# Design review: a minibinder against a bacterial ABC transporter related protein

Target sequence: MIKAKELKFRYHEGDFALEIEALQIGSGEKIAITGPSGCGKTTLLNLLAGILLPSSGTIEVDGIDVSALEREDRQDYRALKMGLVFQEFELLNYLSLSDNILLPYRISPVLEIDDAVRERADKLIDTVGLIGKQNRTPRHLSQGERQRIAVCRALITQPSVIFGDEPTGNLDPANRDHVLETMWNYSEQNGAAIVIVTHDHAILNRFDRSIDIRELIQ

Starting binder sequence: MTREDYLRMFIEGIAEEINAYLDAGLYDAAREKFRRNLPAVEFYFPDVPQEEIDQIFRDFGVDPDELRR

A model of the two together, with the target as the first chain:
Amino acid sequence: MIKAKELKFRYHEGDFALEIEALQIGSGEKIAITGPSGCGKTTLLNLLAGILLPSSGTIEVDGIDVSALEREDRQDYRALKMGLVFQEFELLNYLSLSDNILLPYRISPVLEIDDAVRERADKLIDTVGLIGKQNRTPRHLSQGERQRIAVCRALITQPSVIFGDEPTGNLDPANRDHVLETMWNYSEQNGAAIVIVTHDHAILNRFDRSIDIRELIQ
Amino acid sequence: MTREDYLRMFIEGIAEEINAYLDAGLYDAAREKFRRNLPAVEFYFPDVPQEEIDQIFRDFGVDPDELRR
């Protein structure tokens, strides 16, 4: 699913440098990337998602070298193949829950809404336990409920890989478990890889493996 | 609604929460909210220059330069 080889990256300013000889993540594989705050976990996630370009080396996702794509093609590939879940990214307060979930289809030129997509959004809302709330706005939801809708938004495009940057970091254990179960069930049914950056040791046993980023950085 | 309308709605929502933290005197929380939300904006709107994103924050009463410190 994901293959990174001889990966090098530096920010324009500062001392941070990331060098990874090899990283491979299989289809349906669920991995945690751990390490101390500020050690480059989010940088690695953004490189694998094609948000940041490596200085050298290659990143292949679902058989495509995303590091070699032109900017517009890379943007389209992310929209088609990748779902991202962020710790604190809020929903759009003026949109219904259903419209928040459908957002990728409204902003990306390579995605088109049809009846199948609308039905999938309704099923995702049902799956996360928010039946009958699809026409409400996020203002009335708990933080856990908002994060469950954010997960639905990441899944609506049927991605081949799901990236999470501390996706449960602000959640109580019950809401954390709901979010993880939603992502795991999707991965099991669709063969998607899951890559989560986290410092929460309580969830590491849920993954197929965990990797301390300090063991990847040269 | 246009793609620009969705971008402004994203940033408006983030700015509303940042201003709530600033109004409460929770400056570190405001900075953290700003830093954690920018990657999502960049993911959905990767074609928009940082200067344009910053100007939209200013339109909603948030000075990004103050929050990056």

All structures and outcomes described here are a model's predictions, plausible but not checked by experiment.

## 1. Glu16Asn

The Glu16Asn variant is predicted to bind the target about as well as the starting design. Position 16 lies in the binder's first helix, where neither the acid nor the shorter, neutral amide holds a steady contact with the target, which probably explains the indifference. Elsewhere, the backbone of binder Pro46 gains a hydrogen bond to target Arg71. The starting sequence remains the working design.

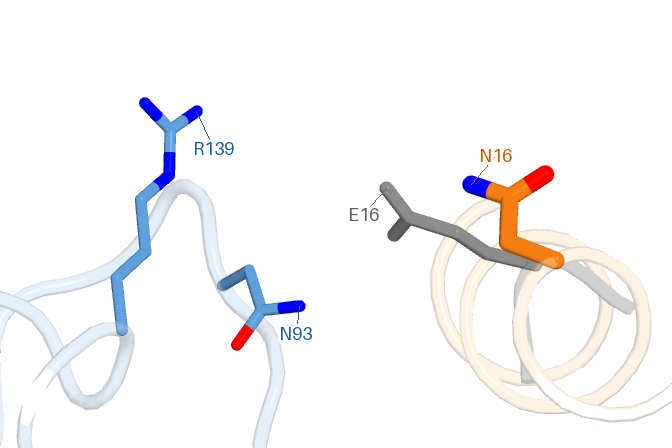
Glu16Asn with target Asn93 and Arg139, showing the old side chain in gray, the new one in orange and target residues in blue. These views use one predicted model apiece and draw its polar contacts as dashes; some don't hold up in repeat predictions, and the text doesn't count them.

## 2. Phe43Thr and Tyr44His

Phe43Thr with Tyr44His is expected to make a far poorer binder than the working design. In the binder's second helix, Phe43 rests against target Ile51, Arg78, Leu84 and Phe86, while Tyr44 meets target Phe89, Ile107 and Arg153 and hydrogen-bonds to that arginine. The variant cannot be placed reliably on the target. Smaller, more polar side chains presumably cover this largely hydrophobic surface badly, though their separate effects are unknown. Neither is kept.

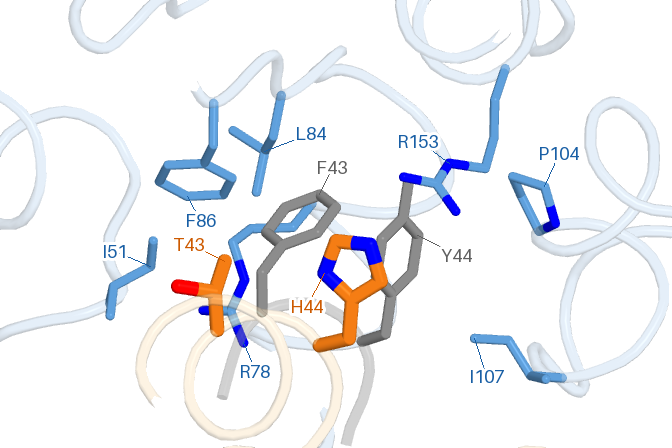
Phe43Thr and Tyr44His with target Ile51, Arg78, Leu84, Phe86, Ile107 and Arg153.

## 3. Phe10Leu and Phe45Asn

The variant carrying Phe10Leu and Phe45Asn is expected to lose affinity. Binder Phe10, in the first helix, lies against target Phe89, Leu92 and Leu103, and binder Phe45, at the end of the second, touches target Ile107. Leucine preserves hydrophobic character, whereas asparagine would bring a polar amide to a nonpolar partner. With no dependable structure for the variant, the loss cannot be assigned to either mutation, and the pair is dropped.

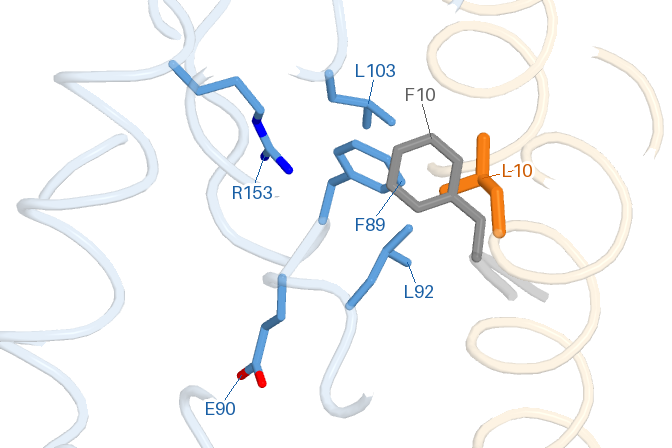
Phe10Leu with target Phe89, Glu90, Leu92, Leu103 and Arg153.

## 4. Lys33Arg

Against this target, Lys33Arg is predicted to be a better binder than the working design. Lys33, in the binder's second helix, forms a salt bridge with target Glu90. Arginine pairs with target Glu88 instead and also lies against it. Its longer reach and broad guanidinium group seem to suit this acidic loop, adding close contact while preserving the positive charge. Arg33 joins the working design.

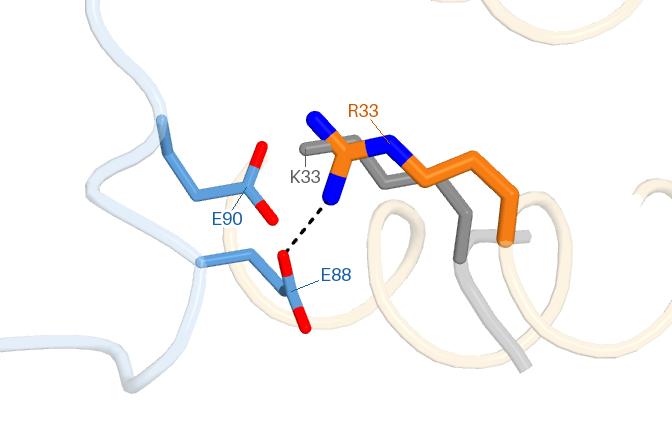
Lys33Arg with target Glu88 and Glu90.

## 5. Arg3Ala and Arg33Asp

Arg3Ala and Arg33Asp together are computed to give a much weaker binder. Binder Arg3, early in the first helix, leans on target Ile107 and hydrogen-bonds to its backbone, which an alanine side chain cannot do. Binder Asp33 would face target Glu88 with a like charge where there was a salt bridge. No trustworthy arrangement of the complex emerges, and either change could contribute. The working design keeps both arginines.

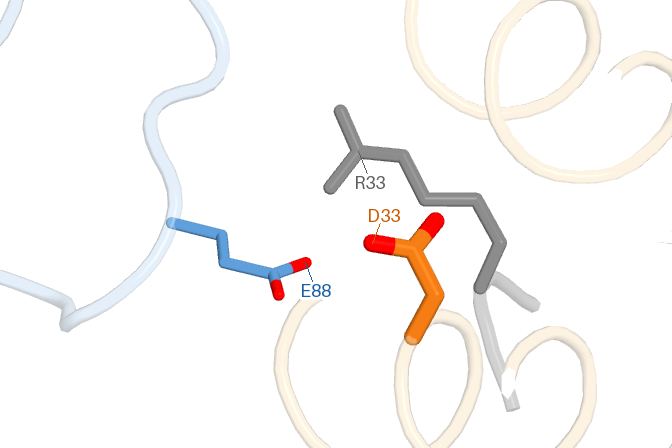
Arg33Asp with target Glu88.

## 6. Glu42Gln and Asp47Gln

With Glu42Gln and Asp47Gln, the binder keeps roughly the same predicted affinity. Glu42, in its second helix, only grazes target Asn46 and Ile51, and glutamine settles against Ile51. Asp47, in the following binder loop, brushes target Arg71 and Gln75, while its replacement brushes only Gln75. Both acids appear too peripheral in this design for their charge to matter much. Neither mutation is carried forward.

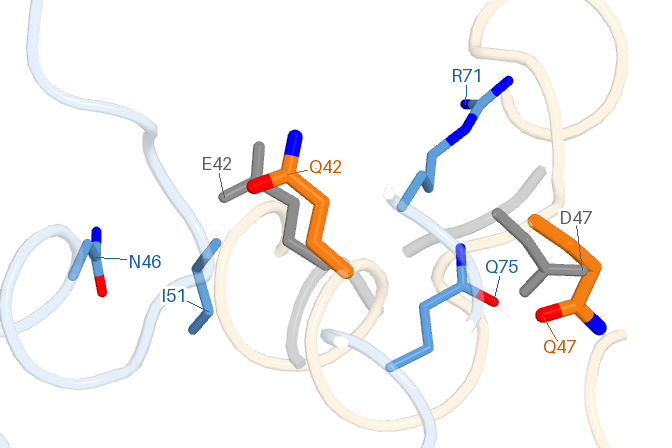
Glu42Gln and Asp47Gln with target Asn46, Ile51, Arg71 and Gln75.

## 7. Phe10Val and Pro46Tyr

The variant with Phe10Val and Pro46Tyr is modelled as a far worse binder. In the working design, Phe10 contacts target Glu90 and Leu92, and the loop residue Pro46 sits against target Gln75 and Arg78. The variant has no convincing bound structure. Valine is short and less favorable in helices, and tyrosine may crowd the loop, but both explanations are conjecture. The pair is discarded.

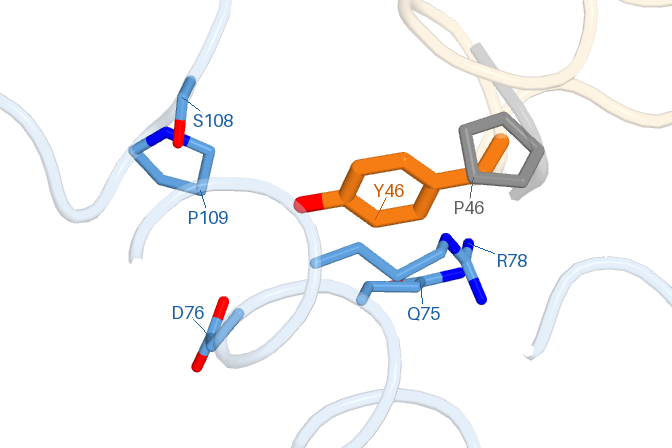
Pro46Tyr with target Gln75, Asp76, Arg78, Ser108 and Pro109.

## 8. Tyr44Asp and Asp47Trp

Placing Tyr44Asp and Asp47Trp in the binder is predicted to weaken binding greatly. The working design's Tyr44 touches target Phe86, Ile107 and Arg153, whereas its Asp47 only skims the surface. The model cannot settle on a position for the variant. Aspartate could in principle pair with target Arg153, but would probably leave the neighboring hydrophobic residues uncovered, and the bulky tryptophan may add its own cost. Neither is retained.

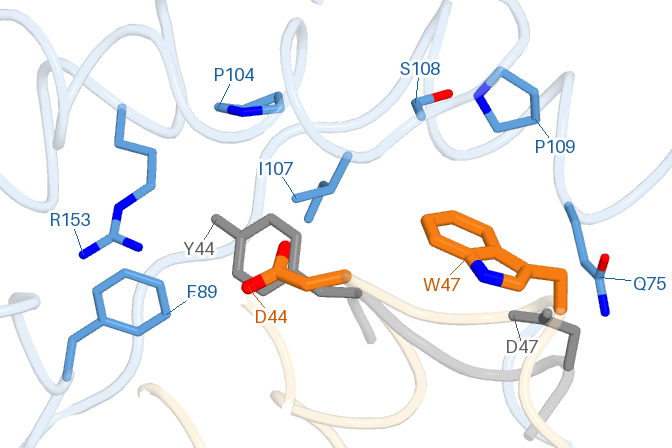
Tyr44Asp and Asp47Trp with target Gln75, Phe89, Pro104, Ile107, Pro109 and Arg153.

## 9. Glu17Met and Pro46Asp

The Glu17Met and Pro46Asp variant is expected to keep its affinity. Position 17, in the binder's first helix, has no lasting target contact before or after. Binder Asp46 lies against target Arg71 and Arg78, forms salt bridges with Arg74 and Arg78, and hydrogen-bonds through its backbone to Gln75. The backbones of binder Phe43 and Tyr44 also gain hydrogen bonds, while binder Ala40 loses contact with target Glu90. The cost of stripping water from charged groups may offset the new pairings. The working design is unchanged.

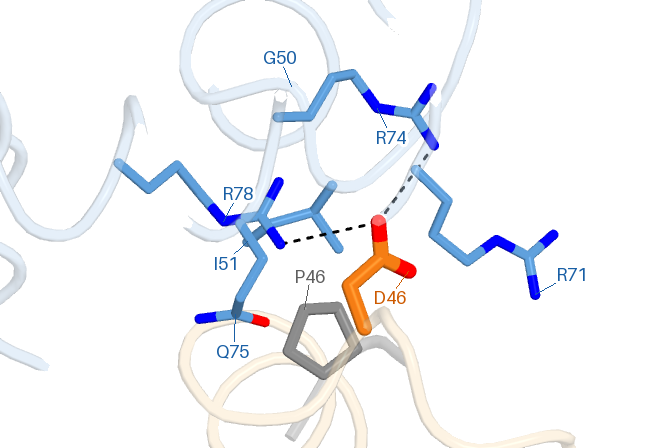
Pro46Asp with target Arg71, Arg74, Gln75 and Arg78.

## 10. Phe10Arg

Phe10Arg is predicted to bind the target far less well than the working design. Binder Phe10 rests on target Glu90 and Leu92, and with arginine in its place there is no reliable model of the complex. Although the glutamate offers an opposite charge, this single mutation suggests that the site needs nonpolar packing and tolerates a partly buried charge poorly. Phe10 stays.

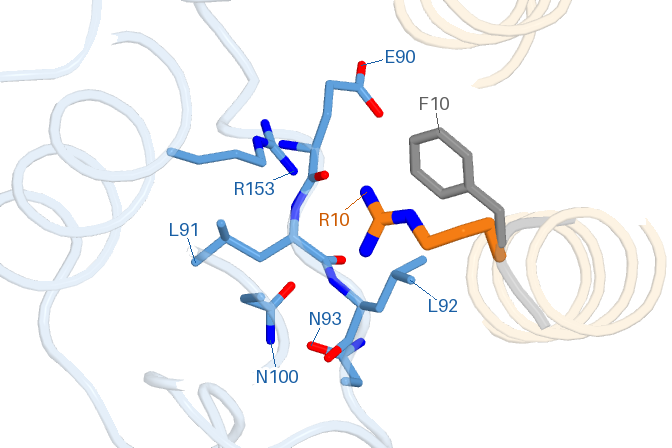
Phe10Arg, laid onto the earlier design's pose, with target Glu90, Leu91, Leu92, Asn93, Asn100 and Arg153.

## 11. Tyr44Phe and Pro46Gly

Tyr44Phe with Pro46Gly is expected to yield a far better binder. Binder Phe44 gives up the side-chain hydrogen bond to target Arg153 but still lies against that residue and Ile107, and its backbone now bonds to target Gln75. Binder Gly46 trades proline's packing for backbone hydrogen bonds to target Arg71 and Gln75. Nearby, binder Glu42 gains contact with target Ile51 and a backbone bond to Arg78, although binder Arg33 loses its salt bridge to target Glu88.

Glycine has a free backbone NH and can adopt angles closed to proline, so it may let the end of the helix fit the target more closely. The gain belongs to the pair, however, and both enter the working design.

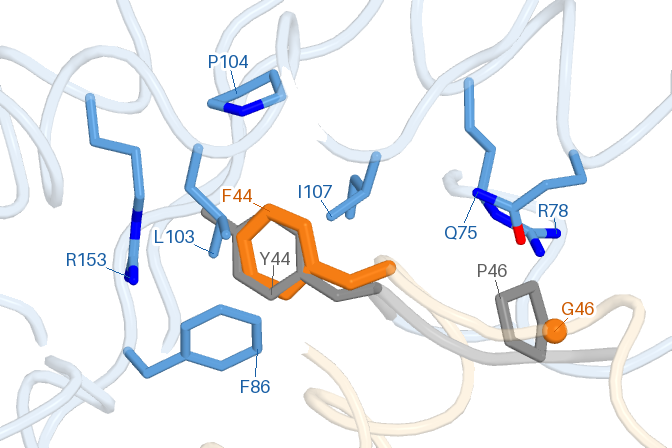
Tyr44Phe and Pro46Gly with target Gln75, Arg78, Phe86, Leu103, Ile107 and Arg153.

## 12. Met1Arg and Arg3Lys

The binder gains predicted affinity with Met1Arg and Arg3Lys. At its N-terminus, Met1 has no steady partner, and Arg1 only just reaches target Leu95 and Asp99. Binder Lys3 reproduces arginine's packing and hydrogen bond with target Ile107. Further away, binder Glu42 gains a salt bridge to target Arg78 and binder Phe44 meets target Leu103, while binder Met9 leaves target Leu92. Contacts at the mutated positions do not explain the gain. Both mutations are carried forward.

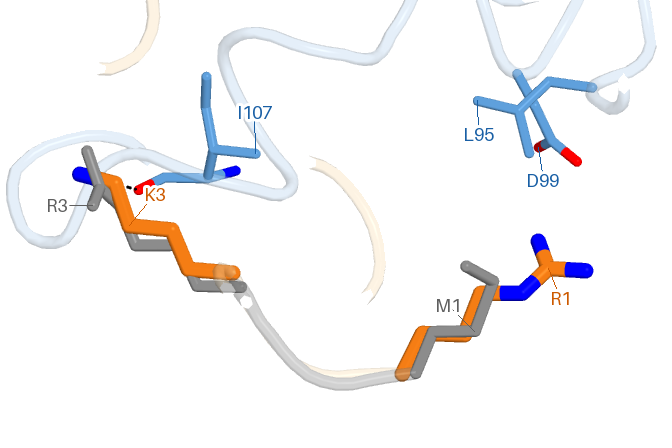
Met1Arg and Arg3Lys with target Leu95, Asp99 and Ile107.

## 13. Lys3Phe and Phe10Ala

The Lys3Phe and Phe10Ala variant is computed to be a worse binder than the working design. Binder Phe3 still touches target Ile107 but loses the hydrogen bond to its backbone. Binder Ala10 contacts target Phe89 and Leu92, where the ring met Glu90 and Leu92. Among other shifts, binder Arg33 regains its salt bridge to target Glu88 and binder Glu42 loses its bridge to target Arg78. A methyl group may underfill position 10, though its effect is not isolated. Neither mutation is kept.

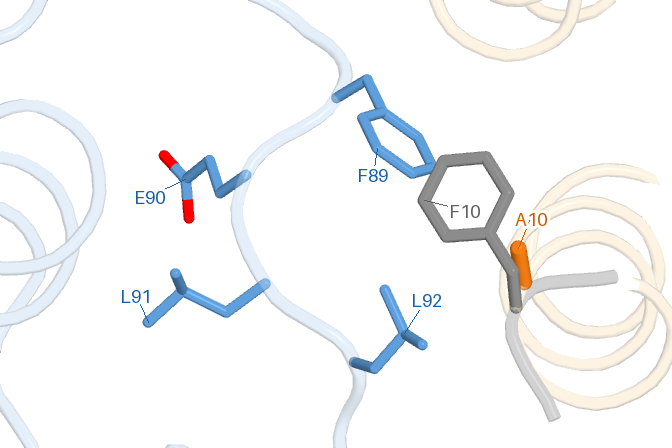
Phe10Ala with target Phe89, Glu90, Leu91 and Leu92.

## 14. Phe10Leu and Asn37Gly

Phe10Leu combined with Asn37Gly is predicted to improve binding. Binder Leu10 keeps the contacts with target Glu90 and Leu92. In the binder's second helix, Gly37 gives up asparagine's hydrogen bond to Glu90 and scarcely reaches it. Binder Tyr6 and Met9 now meet target Leu92, and binder Ile14 meets Glu90, while contacts with target Tyr94 and Ile51 and a salt bridge to Arg71 are lost.

The smaller residues may let the first helix settle onto this target loop, and both join the working design. Since leucine is acceptable here, Phe45Asn becomes the stronger suspect in variant 3, although the backgrounds differ.

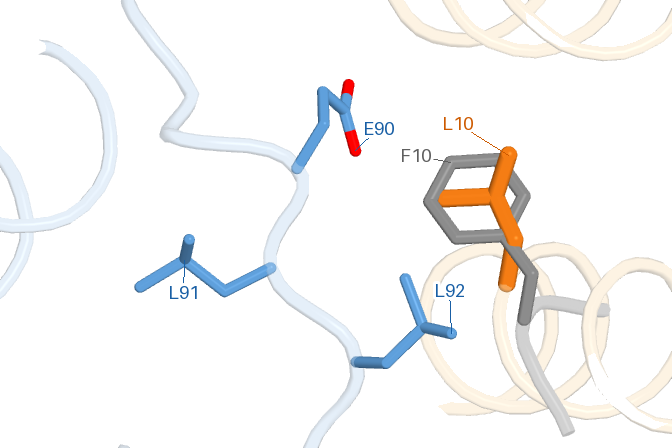
Phe10Leu with target Glu90, Leu91 and Leu92.

## 15. Pro39Tyr

The Pro39Tyr variant holds its modelled affinity. Pro39, in the binder's second helix, touches target Asn46. Tyrosine extends this to target Thr42, Ile51 and Leu52 and hydrogen-bonds to target Tyr11. Other contacts appear elsewhere, while binder Ile14 parts from target Glu90. The contacts do not explain why the wider footprint brings no benefit. The working design retains proline.

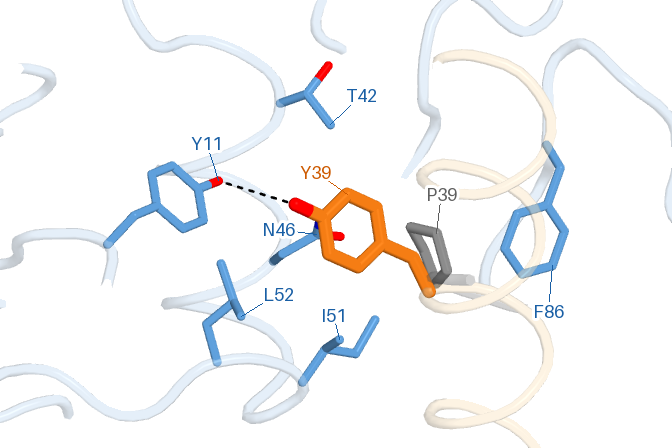
Pro39Tyr with target Tyr11, Thr42, Asn46, Ile51, Leu52 and Phe86.

## 16. Pro39Ala and Asp47Glu

The variant with Pro39Ala and Asp47Glu is predicted to be as good a binder as the working design. Binder Ala39 has only glancing contact with target Asn46, Ile51 and Phe86, and binder Glu47 lies against target Glu72 and Gln75 just as aspartate does. Binder Phe43 and Phe44 gain contact with target Phe86, while binder Arg36 loses a salt bridge to target Asp165. Both mutated positions appear permissive, and neither change is adopted.

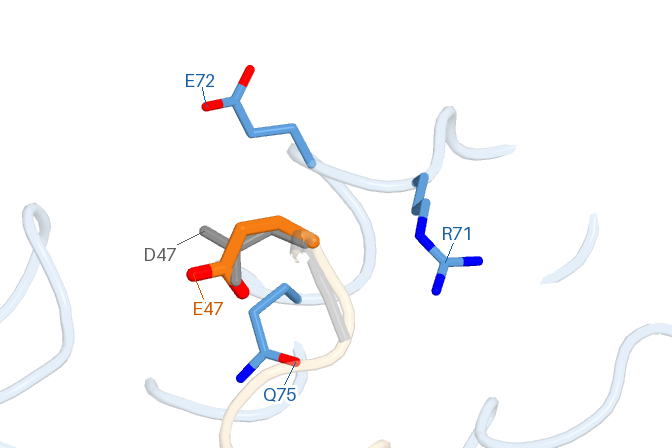
Asp47Glu with target Arg71, Glu72 and Gln75.

## 17. Lys3Leu

Lys3Leu leaves predicted binding on par with the working design. Binder Lys3 now rests on target Ile107 without a steady hydrogen bond, and leucine makes the same contact. The hydrocarbon part of the side chain therefore seems sufficient in this background, with little need for the charge. Lysine remains in place.

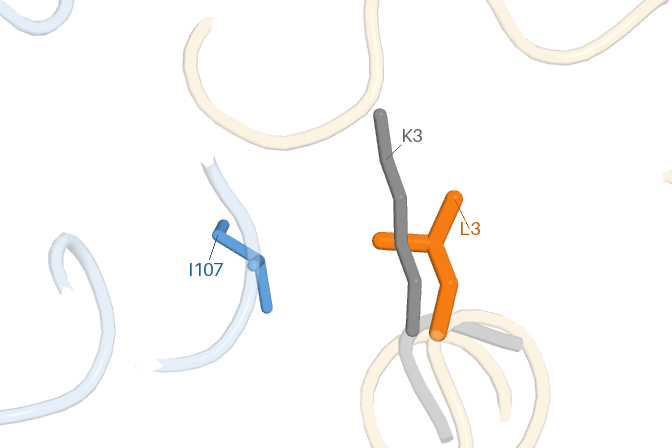
Lys3Leu with target Ile107.

## 18. Arg1Met and Phe44Tyr

Restoring two starting residues through Arg1Met and Phe44Tyr is expected to preserve affinity. Binder Met1 lies against target Leu95, which arginine only brushes. Binder Tyr44 keeps the backbone bond to target Gln75 and the contacts with Leu103, Ile107 and Arg153, and adds a hydrogen bond to Arg153. Unless the mutations offset each other, the hydroxyl matters little, which points tentatively to Gly46 as the main contributor in variant 11. The working design stands.

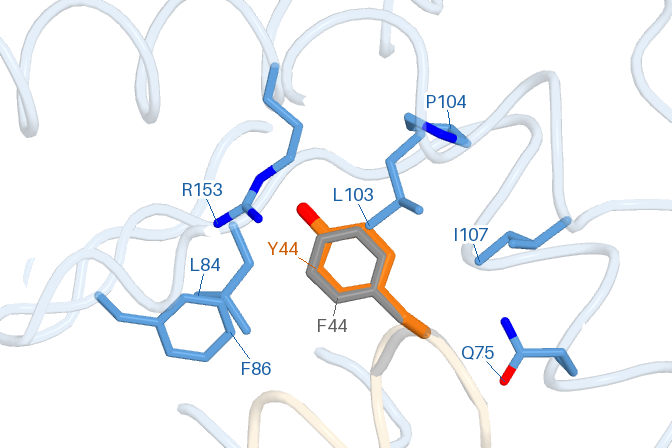
Phe44Tyr with target Gln75, Leu84, Phe86, Leu103, Ile107 and Arg153.

## The best design and what the target favors

The best design is variant 14, which carries Met1Arg, Arg3Lys, Phe10Leu, Lys33Arg, Asn37Gly, Tyr44Phe and Pro46Gly. It is predicted to bind far better than the start, with a confidently modelled interface.

Final binder sequence: RTKEDYLRMLIEGIAEEINAYLDAGLYDAARERFRRGLPAVEFFFGDVPQEEIDQIFRDFGVDPDELRR

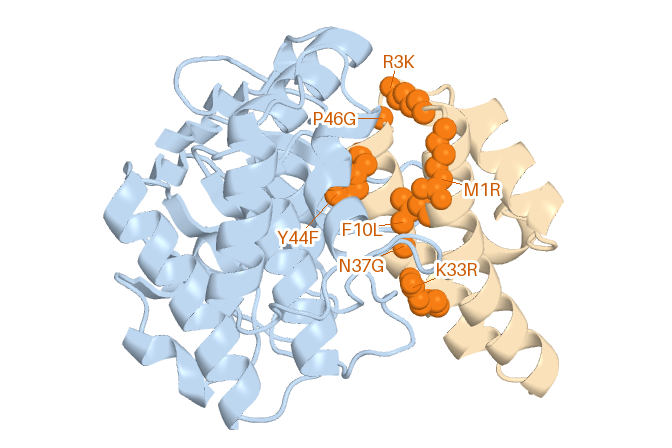
The final complex, with the target in pale blue, the binder in pale orange and side chains that differ from the start as orange spheres.

The predictions favor an aromatic cluster at the end of the binder's second helix. Phe43 covers target Ile51, Arg78 and Met82 through Leu84. Phenylalanine or tyrosine at 44 meets target Leu103, Ile107 and Arg153, and Phe45 adds contact with Ile107. Glycine is favored just after the cluster, at 46, where the binder's backbone hydrogen-bonds to target Arg71 and Gln75.

On the first helix, they favor hydrophobic packing by Tyr6, Met9 and position 10 around target Leu92, with Leu10 alongside Gly37 the best combination tried. The acidic target residues Glu88 and Glu90 call for positive charge, supplied by binder Arg33 and Arg36. Binder positions 1, 3, 39 and 47 accept some variety, though position 3 touches target Ile107 wherever the complex is well defined.

The predictions argue against arginine at binder position 10 and, on the less direct evidence of paired mutations, against alanine or valine there, an acid at 33, tyrosine at 46, and small or polar residues at 43 to 45. Extra contacts, such as those of Tyr39 or Asp46, do not necessarily raise predicted affinity.